Scientist: The site on elongation factor P 2 from Mesorhizobium japonicum mixes hydrophobic side chains with charged groups and exposed backbone. How does an antibody cover the greasy parts while satisfying their polar neighbours?

The target is: MVKVIASSLRKGNVVDKDGKLYVILFAENIHPGKGTPVTQLDMRRIGDGVKVSERYRTTEQVERAYVEEREHTFLYADGEGFHFMNPETYDQVAVSEAVVGDAAPYLQEGMPVQVSQFNGIAISLVLPQRATFEVVETEPTTKGQTASSSYKPAVLSNGVRTAVPPHIAPGTRVVVMTADGSYVERAKD

The starting Fv is: VH: QVQLVQSGAEVKKPGSSVKVSCKASGGTFSDYTISWVRQAPGQGLEWMGSIIPIFGTANYAQKFQGRVTITADESTSTAYMELSSLRSEDTAVYYCARVGYRGWSYYMDVWGQGTLVTVSS VL: SYELTQPPSVSVAPGQTARITCGANNIGSKSVHWYQQKAGQAPVLVVSSDSNRPSGIPERISGSNSGNTATLTISRVEAGDEADYYCQVWDRSSQHYVFGTGTKVTVL

Predicted starting complex, target first:
Amino acid sequence: MVKVIASSLRKGNVVDKDGKLYVILFAENIHPGKGTPVTQLDMRRIGDGVKVSERYRTTEQVERAYVEEREHTFLYADGEGFHFMNPETYDQVAVSEAVVGDAAPYLQEGMPVQVSQFNGIAISLVLPQRATFEVVETEPTTKGQTASSSYKPAVLSNGVRTAVPPHIAPGTRVVVMTADGSYVERAKD
Amino acid sequence: QVQLVQSGAEVKKPGSSVKVSCKASGGTFSDYTISWVRQAPGQGLEWMGSIIPIFGTANYAQKFQGRVTITADESTSTAYMELSSLRSEDTAVYYCARVGYRGWSYYMDVWGQGTLVTVSS
Amino acid sequence: SYELTQPPSVSVAPGQTARITCGANNIGSKSVHWYQQKAGQAPVLVVSSDSNRPSGIPERISGSNSGNTATLTISRVEAGDEADYYCQVWDRSSQHYVFGTGTKVTVL
Repeated sequence: MVKVIASSLRKGNVVDKDGKLYVILFAENIHPGKGTPVTQLDMRRIGDGVKVSERYRTTEQVERAYVEEREHTFLYADGEGFHFMNPETYDQVAVSEAVVGDAAPYLQEGMPVQVSQFNGIAISLVLPQRATFEVVETEPTTKGQTASSSYKPAVLSNGVRTAVPPHIAPGTRVVVMTADGSYVERAKD
Repeated sequence: QVQLVQSGAEVKKPGSSVKVSCKASGGTFSDYTISWVRQAPGQGLEWMGSIIPIFGTANYAQKFQGRVTITADESTSTAYMELSSLRSEDTAVYYCARVGYRGWSYYMDVWGQGTLVTVSS
Repeated sequence: SYELTQPPSVSVAPGQTARITCGANNIGSKSVHWYQQKAGQAPVLVVSSDSNRPSGIPERISGSNSGNTATLTISRVEAGDEADYYCQVWDRSSQHYVFGTGTKVTVL
């Protein structure tokens, strides 16, 4: 255990607060033009999975657990969980659905993923920021609409619902953010 | 005060499997890393794997990869170790232990009483 | 693989000092933990992180670690110290716990 200032915390870090462990899901340092700088943390409590949001002074000391980050390659999912392989050692790790969470639909065979381990136990994943999927459902493209028009609903090949520009037709490959499925751009051919 | 109480001794045939339980009392079970360590008669301690119950994901010793499954049930504060394809050399006392930590320093600060598993024809 | 080597046995007279070694390449860069196991019992942690003594462990049991050798020292040995003793590390590169080969302490 090591004490760090709150502003140094980032997604995937694990903290000990009041004898309970939390995984950081999102961290933002807020420097208002007036008032005290704060760190906003969205976290998941390990014991019961409850999500909490808390604010700390940026200089407040927080106890951080040591976590090893190692790159793995996603292989496949089955009834035992999600299977990854270290591309250098070929060691395989089965990661539970609880750890993978909302990231599950964005995993693709061969995808590089950072696996955070505590005592060799996988506790969180970081996917690439972006991934490419095909749009399988959306309204037909209408002539005369531009990318600056209101976005329309779409369903991706992984089942995720998102919004796309009006010029995107079914069958189009699009780049989305793996954090929430938001549209970034059309995939380049 | 944290205590770990294990299931009773078992006699198994080669080729079968065994599932040993480890029930925790005192403290908060979901925060613990639970480790499994075995000791063959007259031999030393051998680590098999570890789990943090809430994550349901284990770290297995390479020697046991593919034969051991470590799980936990938070509702009963119980961890389990299942060893399959048993052989006579799997005859041992099987311990569960809670892991204490400080930085990269991991150690077993509370031990169960042990469960003798005998594999014989 | 990383291995921890201990002498198989140590004999010591009551009131004397027993020294139990745990040898490995560059073990001084690792945190070493020690367990006592009396006949028919589960192991008990007696030293953590090289030299930290858990509550209830007598002050005459101490540890040190430097270079290629960690040492558990039992001063003023009593009959009740007769047990098997194991060292242990966490090997970060393999993500494995590694136990020493074990030392039987006999009090003569």

Colleague: We can compare designs, each built on the best so far, called the reference. None has been made or assayed, so all structures and outcomes are predictions. Numbering is sequential along each chain, and antibody residues are marked VH or VL.

Scientist: What happens with VH I54M in CDR-H2 and VH R102K in CDR-H3?

Colleague: This design is expected to be a weaker binder, so the start remains the reference. VH I54 rests against target G47, whereas methionine only grazes I46 and G47. VH K102 brushes target M1, and two VL contacts with target R70 disappear. Neither change can be blamed separately.

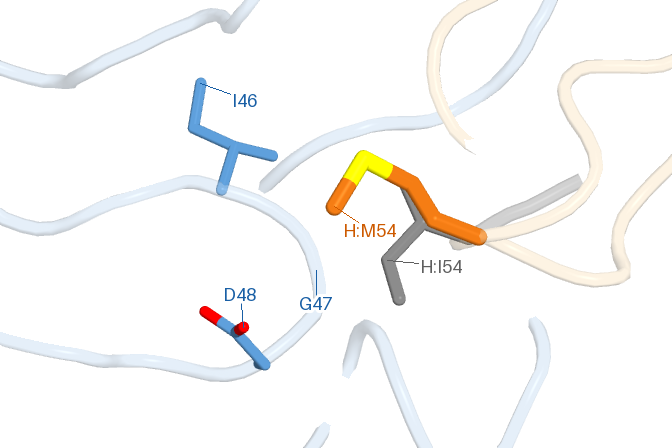
VH I54M beside target I46, G47 and D48, with the old side chain gray, the new one orange and target residues blue. Only one of the repeated predictions is pictured each time, with dashes for its possible hydrogen bonds; the description keeps to bonds found in a majority of the models.

Scientist: And VH D31E, in CDR-H1?

Colleague: It is predicted to be harmless, but brings no gain and is not kept. The longer acid turns a glancing touch of target G47 into packing. Hydrogen bonds appear to target G47 and N119 while those from VH T57 to target S96 vanish, perhaps an even trade.

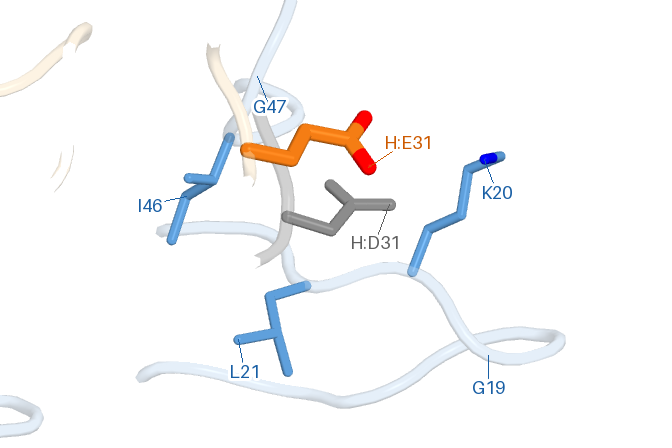
VH D31E near target G19, K20 and G47.

Scientist: What about VH F55M, in CDR-H2?

Colleague: It comes out ahead in the prediction and becomes the reference. Phenylalanine lies against target V23, I46, V99 and I123. Methionine keeps I46, I123 and the backbone hydrogen bond to S96, and reaches I121. A flexible nonpolar chain apparently suits this hydrophobic patch too.

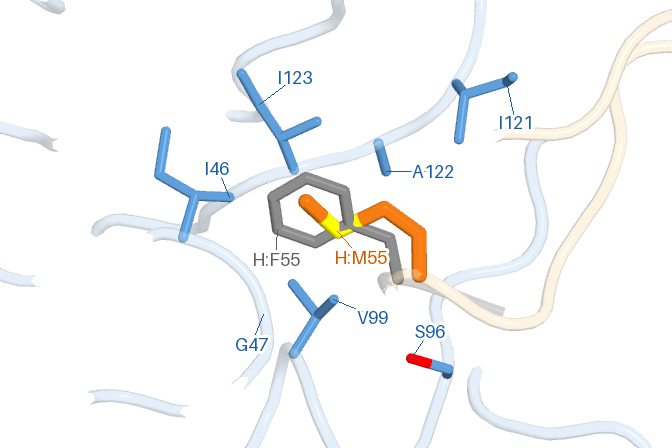
VH F55M among target I46, S96, I121 and I123.

Scientist: Suppose we combine VH T33A in CDR-H1 with VH I54L and the reversal M55F.

Colleague: That is a better predicted binder, and all three changes carry forward. VH A33 gives up threonine's hydrogen bond to target N119. VH position 54 shifts from target G47 and D48 to R44, I46 and G49, while VH F55 regains target V99 and leaves I121. The two neighbours may fit better together, but no single change earns the credit.

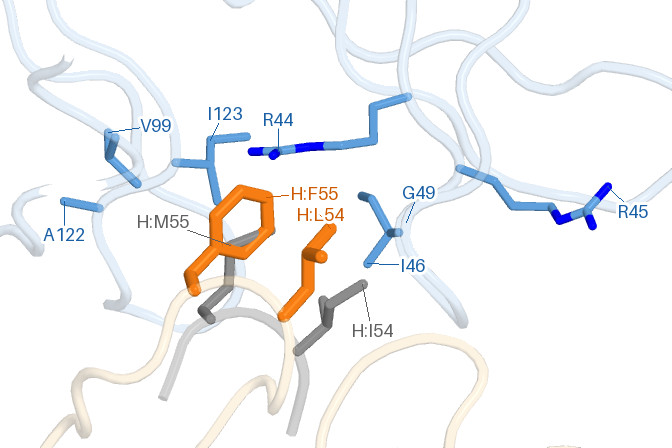
VH M55F and I54L with target R44, I46, G49, V99 and I123.

Scientist: How does VH L54Q fare alongside VH Y101W and R102K in CDR-H3?

Colleague: The predicted effect is neutral, and the reference stays. Glutamine exchanges target R44 and I46 for G47 and D48. Tryptophan adds target L21 to tyrosine's contacts with M1, A65 and F118, and VH position 102 still has no stable partner. Gains and losses may cancel.

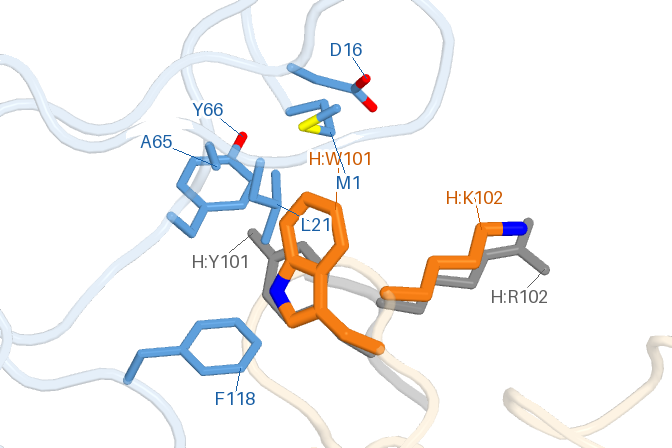
VH Y101W and R102K with target M1, L21, A65 and F118.

Scientist: What if VH Y101W is paired with the framework change VH Q62K?

Colleague: The predicted effect is slightly positive, making this the reference. VH W101 covers target L21 and F118, letting go of M1 and A65. VH K62 just reaches target D91, where glutamine had no partner. Either a broader ring on nonpolar surface or attraction between opposite charges could contribute.

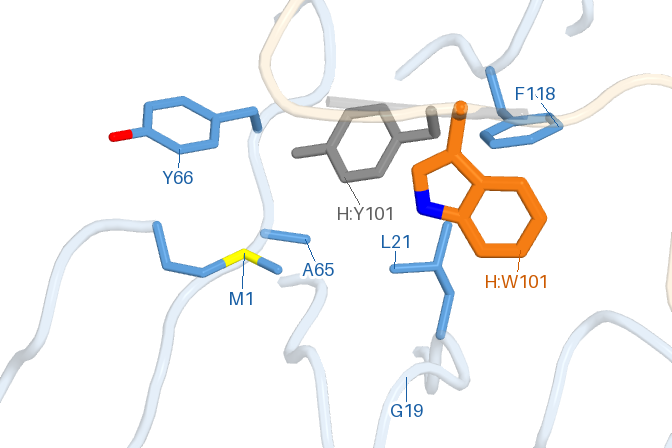
VH Y101W beside target L21 and F118.

Scientist: Consider VH S50Y in CDR-H2, VH W104K in CDR-H3 and VL Q95Y in CDR-L3.

Colleague: The design is a far poorer predicted binder and is dropped. In the reference, VH S50 hydrogen-bonds to target N119, VH W104 spans target Y66, V67 and E68, and VL Q95 bonds to the backbone of target G120. The variant cannot be placed reliably, so crowding by the tyrosines and loss of tryptophan's flat face are only possible causes.

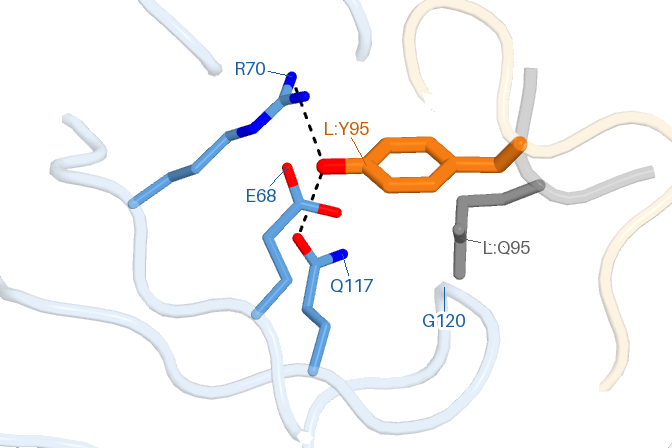
VL Q95Y with target E68, R70 and G120.

Scientist: And VH I52V in CDR-H2, with VH V99A, W104L and Y106M in CDR-H3?

Colleague: It comes out far behind in the prediction, and the reference holds. Again there is no trustworthy arrangement. The original residues cover target F118, N119, I121 and the stretch from Y66 to E68. All four replacements are nonpolar but smaller, suggesting that size and shape matter as well as greasiness.

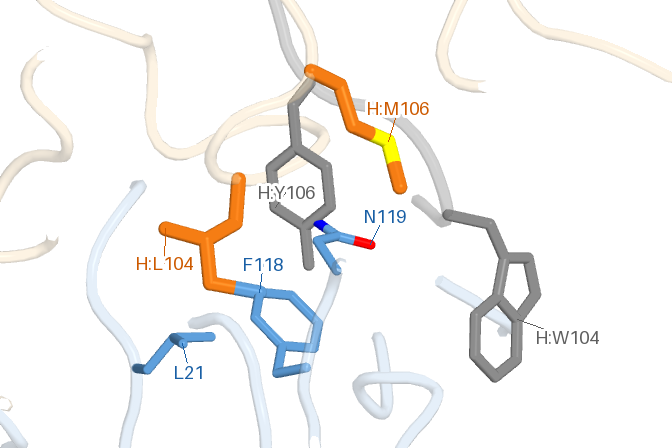
VH W104L and Y106M near target L21, F118 and N119, with the old binder laid onto the new pose.

Scientist: What do VH D31E, L54E and R102K do together?

Colleague: They are predicted to be harmful and are not kept. VH E54 replaces leucine's packing against target I46 and D48 with a salt bridge to R44 and a hydrogen bond to the G47 backbone. VH position 31 keeps its salt bridge to target K20. However, VH I52 leaves target F118 and VH V99 leaves target N119, losses that may outweigh the new bonds.

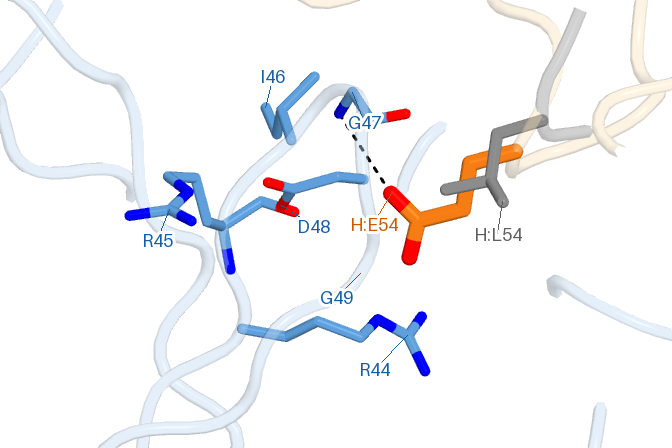
VH L54E beside target R44, I46 and G47.

Scientist: And VH L54D, again with VH D31E and R102K?

Colleague: This one comes out level in the prediction, leaving the reference in place. Aspartate also pairs with target R44, but retains contact with D48 and bonds to the G49 backbone. The packing against target F118 and N119 survives. Only VH position 54 differs from the previous design, so the shorter acid seems easier to accommodate.

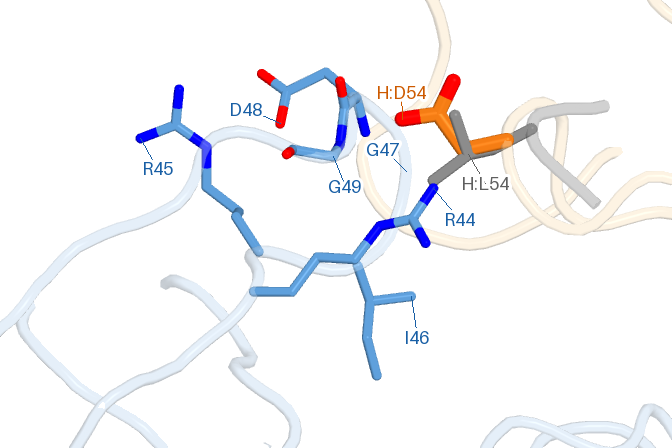
VH L54D beside target R44, D48 and G49.

Scientist: What about VH S30D in CDR-H1, plus VH D31E, L54T and R102K?

Colleague: It is expected to be a slightly stronger binder and becomes the reference. Where serine bonded to target G47, VH D30 makes backbone-to-backbone hydrogen bonds with both G47 and D48, despite lying near D48's negative charge. VH T54 touches target D48 and G49, giving up I46, which VH I52 picks up. VH E31 still pairs with target K20, and VH K102 has no steady partner. The set may fit this target loop more closely.

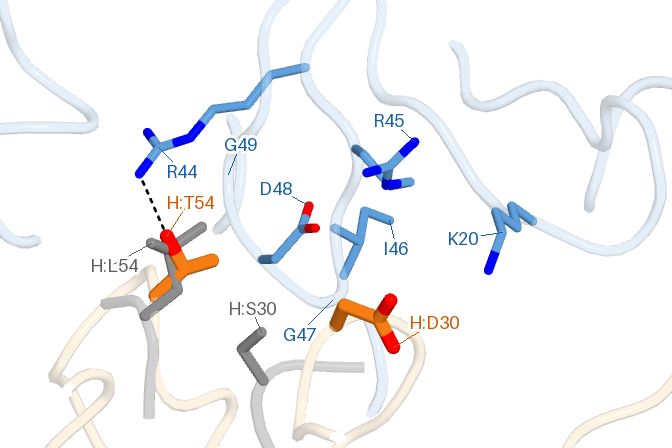
VH L54T and S30D along target I46, G47, D48 and G49.

Scientist: What does VH G103W do in CDR-H3?

Colleague: Its predicted effect is negative, so glycine stays. Glycine only skims target M1 and Y66, while tryptophan presses against V2 and Y66. Meanwhile VH D30 stops packing against target D48, and VL R92 loses its backbone bond to target R70. The bulk may buy local contact by shifting the rest of the antibody.

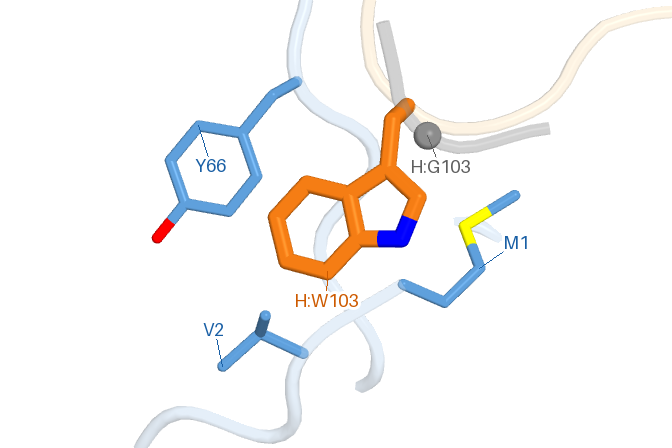
VH G103W with target M1, V2 and Y66.

Scientist: Suppose we make the reversals VH D30S and K62Q, and add VH I34M in CDR-H1.

Colleague: That is expected to be a much weaker binder, and it is set aside. The salt bridge that VH K62 makes with target D91 in the reference is gone, and VH S30 holds target G47 but not D48. VH position 34 has no lasting target contact either way, though it might affect loop shape. Any of the three could contribute.

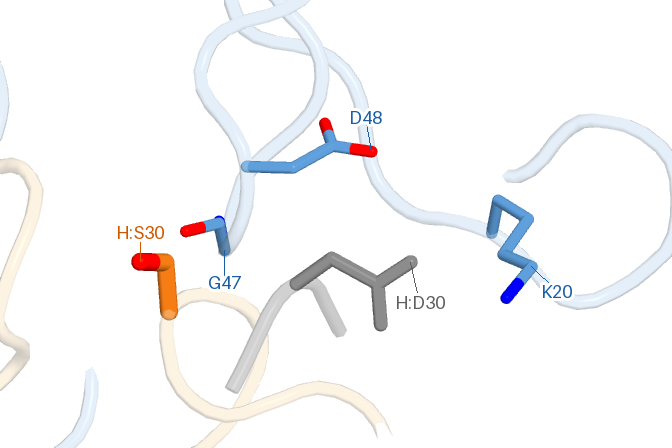
VH D30S near target K20, G47 and D48.

Scientist: How about VH F55D with VL S93Y in CDR-L3?

Colleague: The pair is predicted to be very harmful, so the reference stands. There, VH F55 nestles against target R44, I46, V99 and I123, and the VL S93 backbone bonds to target R70. The new placement is too uncertain to interpret. Burying a charge in a hydrophobic patch is a plausible cost, but the tyrosine may also matter.

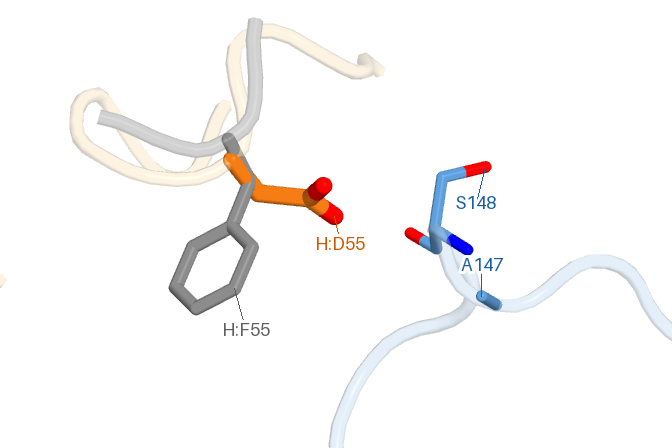
VH F55D with target A147 and S148, the old binder being laid onto the new pose.

Scientist: And VH D30S with VH Y32F, both in CDR-H1?

Colleague: This is a poorer predicted binder and is not adopted. VH S30 keeps the backbone bond to target D48 but loses the one to G47. Without its hydroxyl, the ring at VH position 32 also loses a faint touch of target G47. A looser hold on that loop may be responsible.

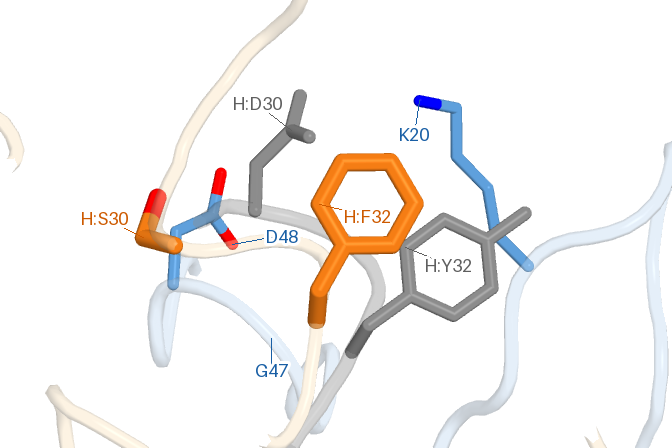
VH D30S and Y32F near target K20, G47 and D48.

Scientist: What if VH D30S comes with VH T57S in CDR-H2?

Colleague: It comes out slightly behind in the prediction, and neither change is kept. VH S30 now scarcely reaches target G47. VH S57, lacking threonine's methyl, swaps packing against target V95 and S96 for hydrogen bonds to S96, which may not quite repay the losses.

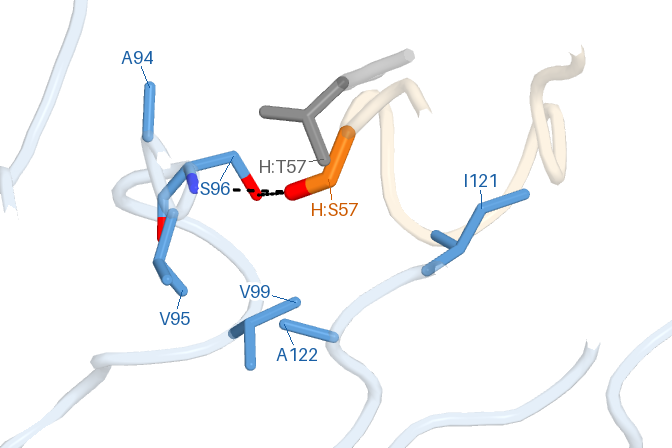
VH T57S beside target V95 and S96.

Scientist: Which design is best overall?

Colleague: The one carrying VH S30D, D31E, T33A, I54T, Q62K, Y101W and R102K, with VL unchanged. It is a far better predicted binder than the start, with a confidently modelled interface.

Its sequence is: VH: QVQLVQSGAEVKKPGSSVKVSCKASGGTFDEYAISWVRQAPGQGLEWMGSIIPTFGTANYAKKFQGRVTITADESTSTAYMELSSLRSEDTAVYYCARVGWKGWSYYMDVWGQGTLVTVSS VL: SYELTQPPSVSVAPGQTARITCGANNIGSKSVHWYQQKAGQAPVLVVSSDSNRPSGIPERISGSNSGNTATLTISRVEAGDEADYYCQVWDRSSQHYVFGTGTKVTVL

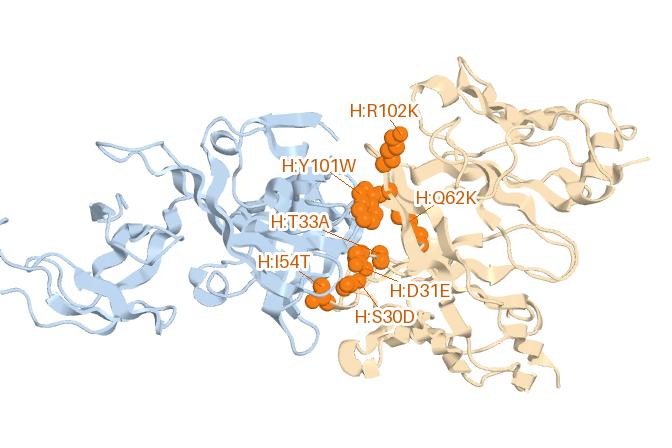
The final complex, with the target pale blue, the binder pale orange and side chains that differ from the start as orange spheres.

Scientist: So what does this target want from a binder?

Colleague: The predictions favor a nonpolar centre: phenylalanine or methionine at VH position 55 against target I46 and I123, VH I52, W101 and Y106 around target F118, and VH W104 across target Y66 to E68. Polar partners surround it, with VH N59 and VL Q95 and Y97 bonding to target N119 and G120, and VL R92 and S93 engaging target E68 and R70.

At the rim, they favor acids at VH positions 30 and 31, beside target G47, D48 and K20, and lysine at VH position 62 facing target D91, although the support comes from combined changes. VH position 54 accepts leucine, threonine or aspartate in suitable company, and prefers aspartate to glutamate. The predictions argue against bulk at VH position 103 and, less separably, against charge at VH position 55 or replacing the large CDR-H3 rings with nonaromatic side chains. A new contact seems worth little if it disturbs those already in place.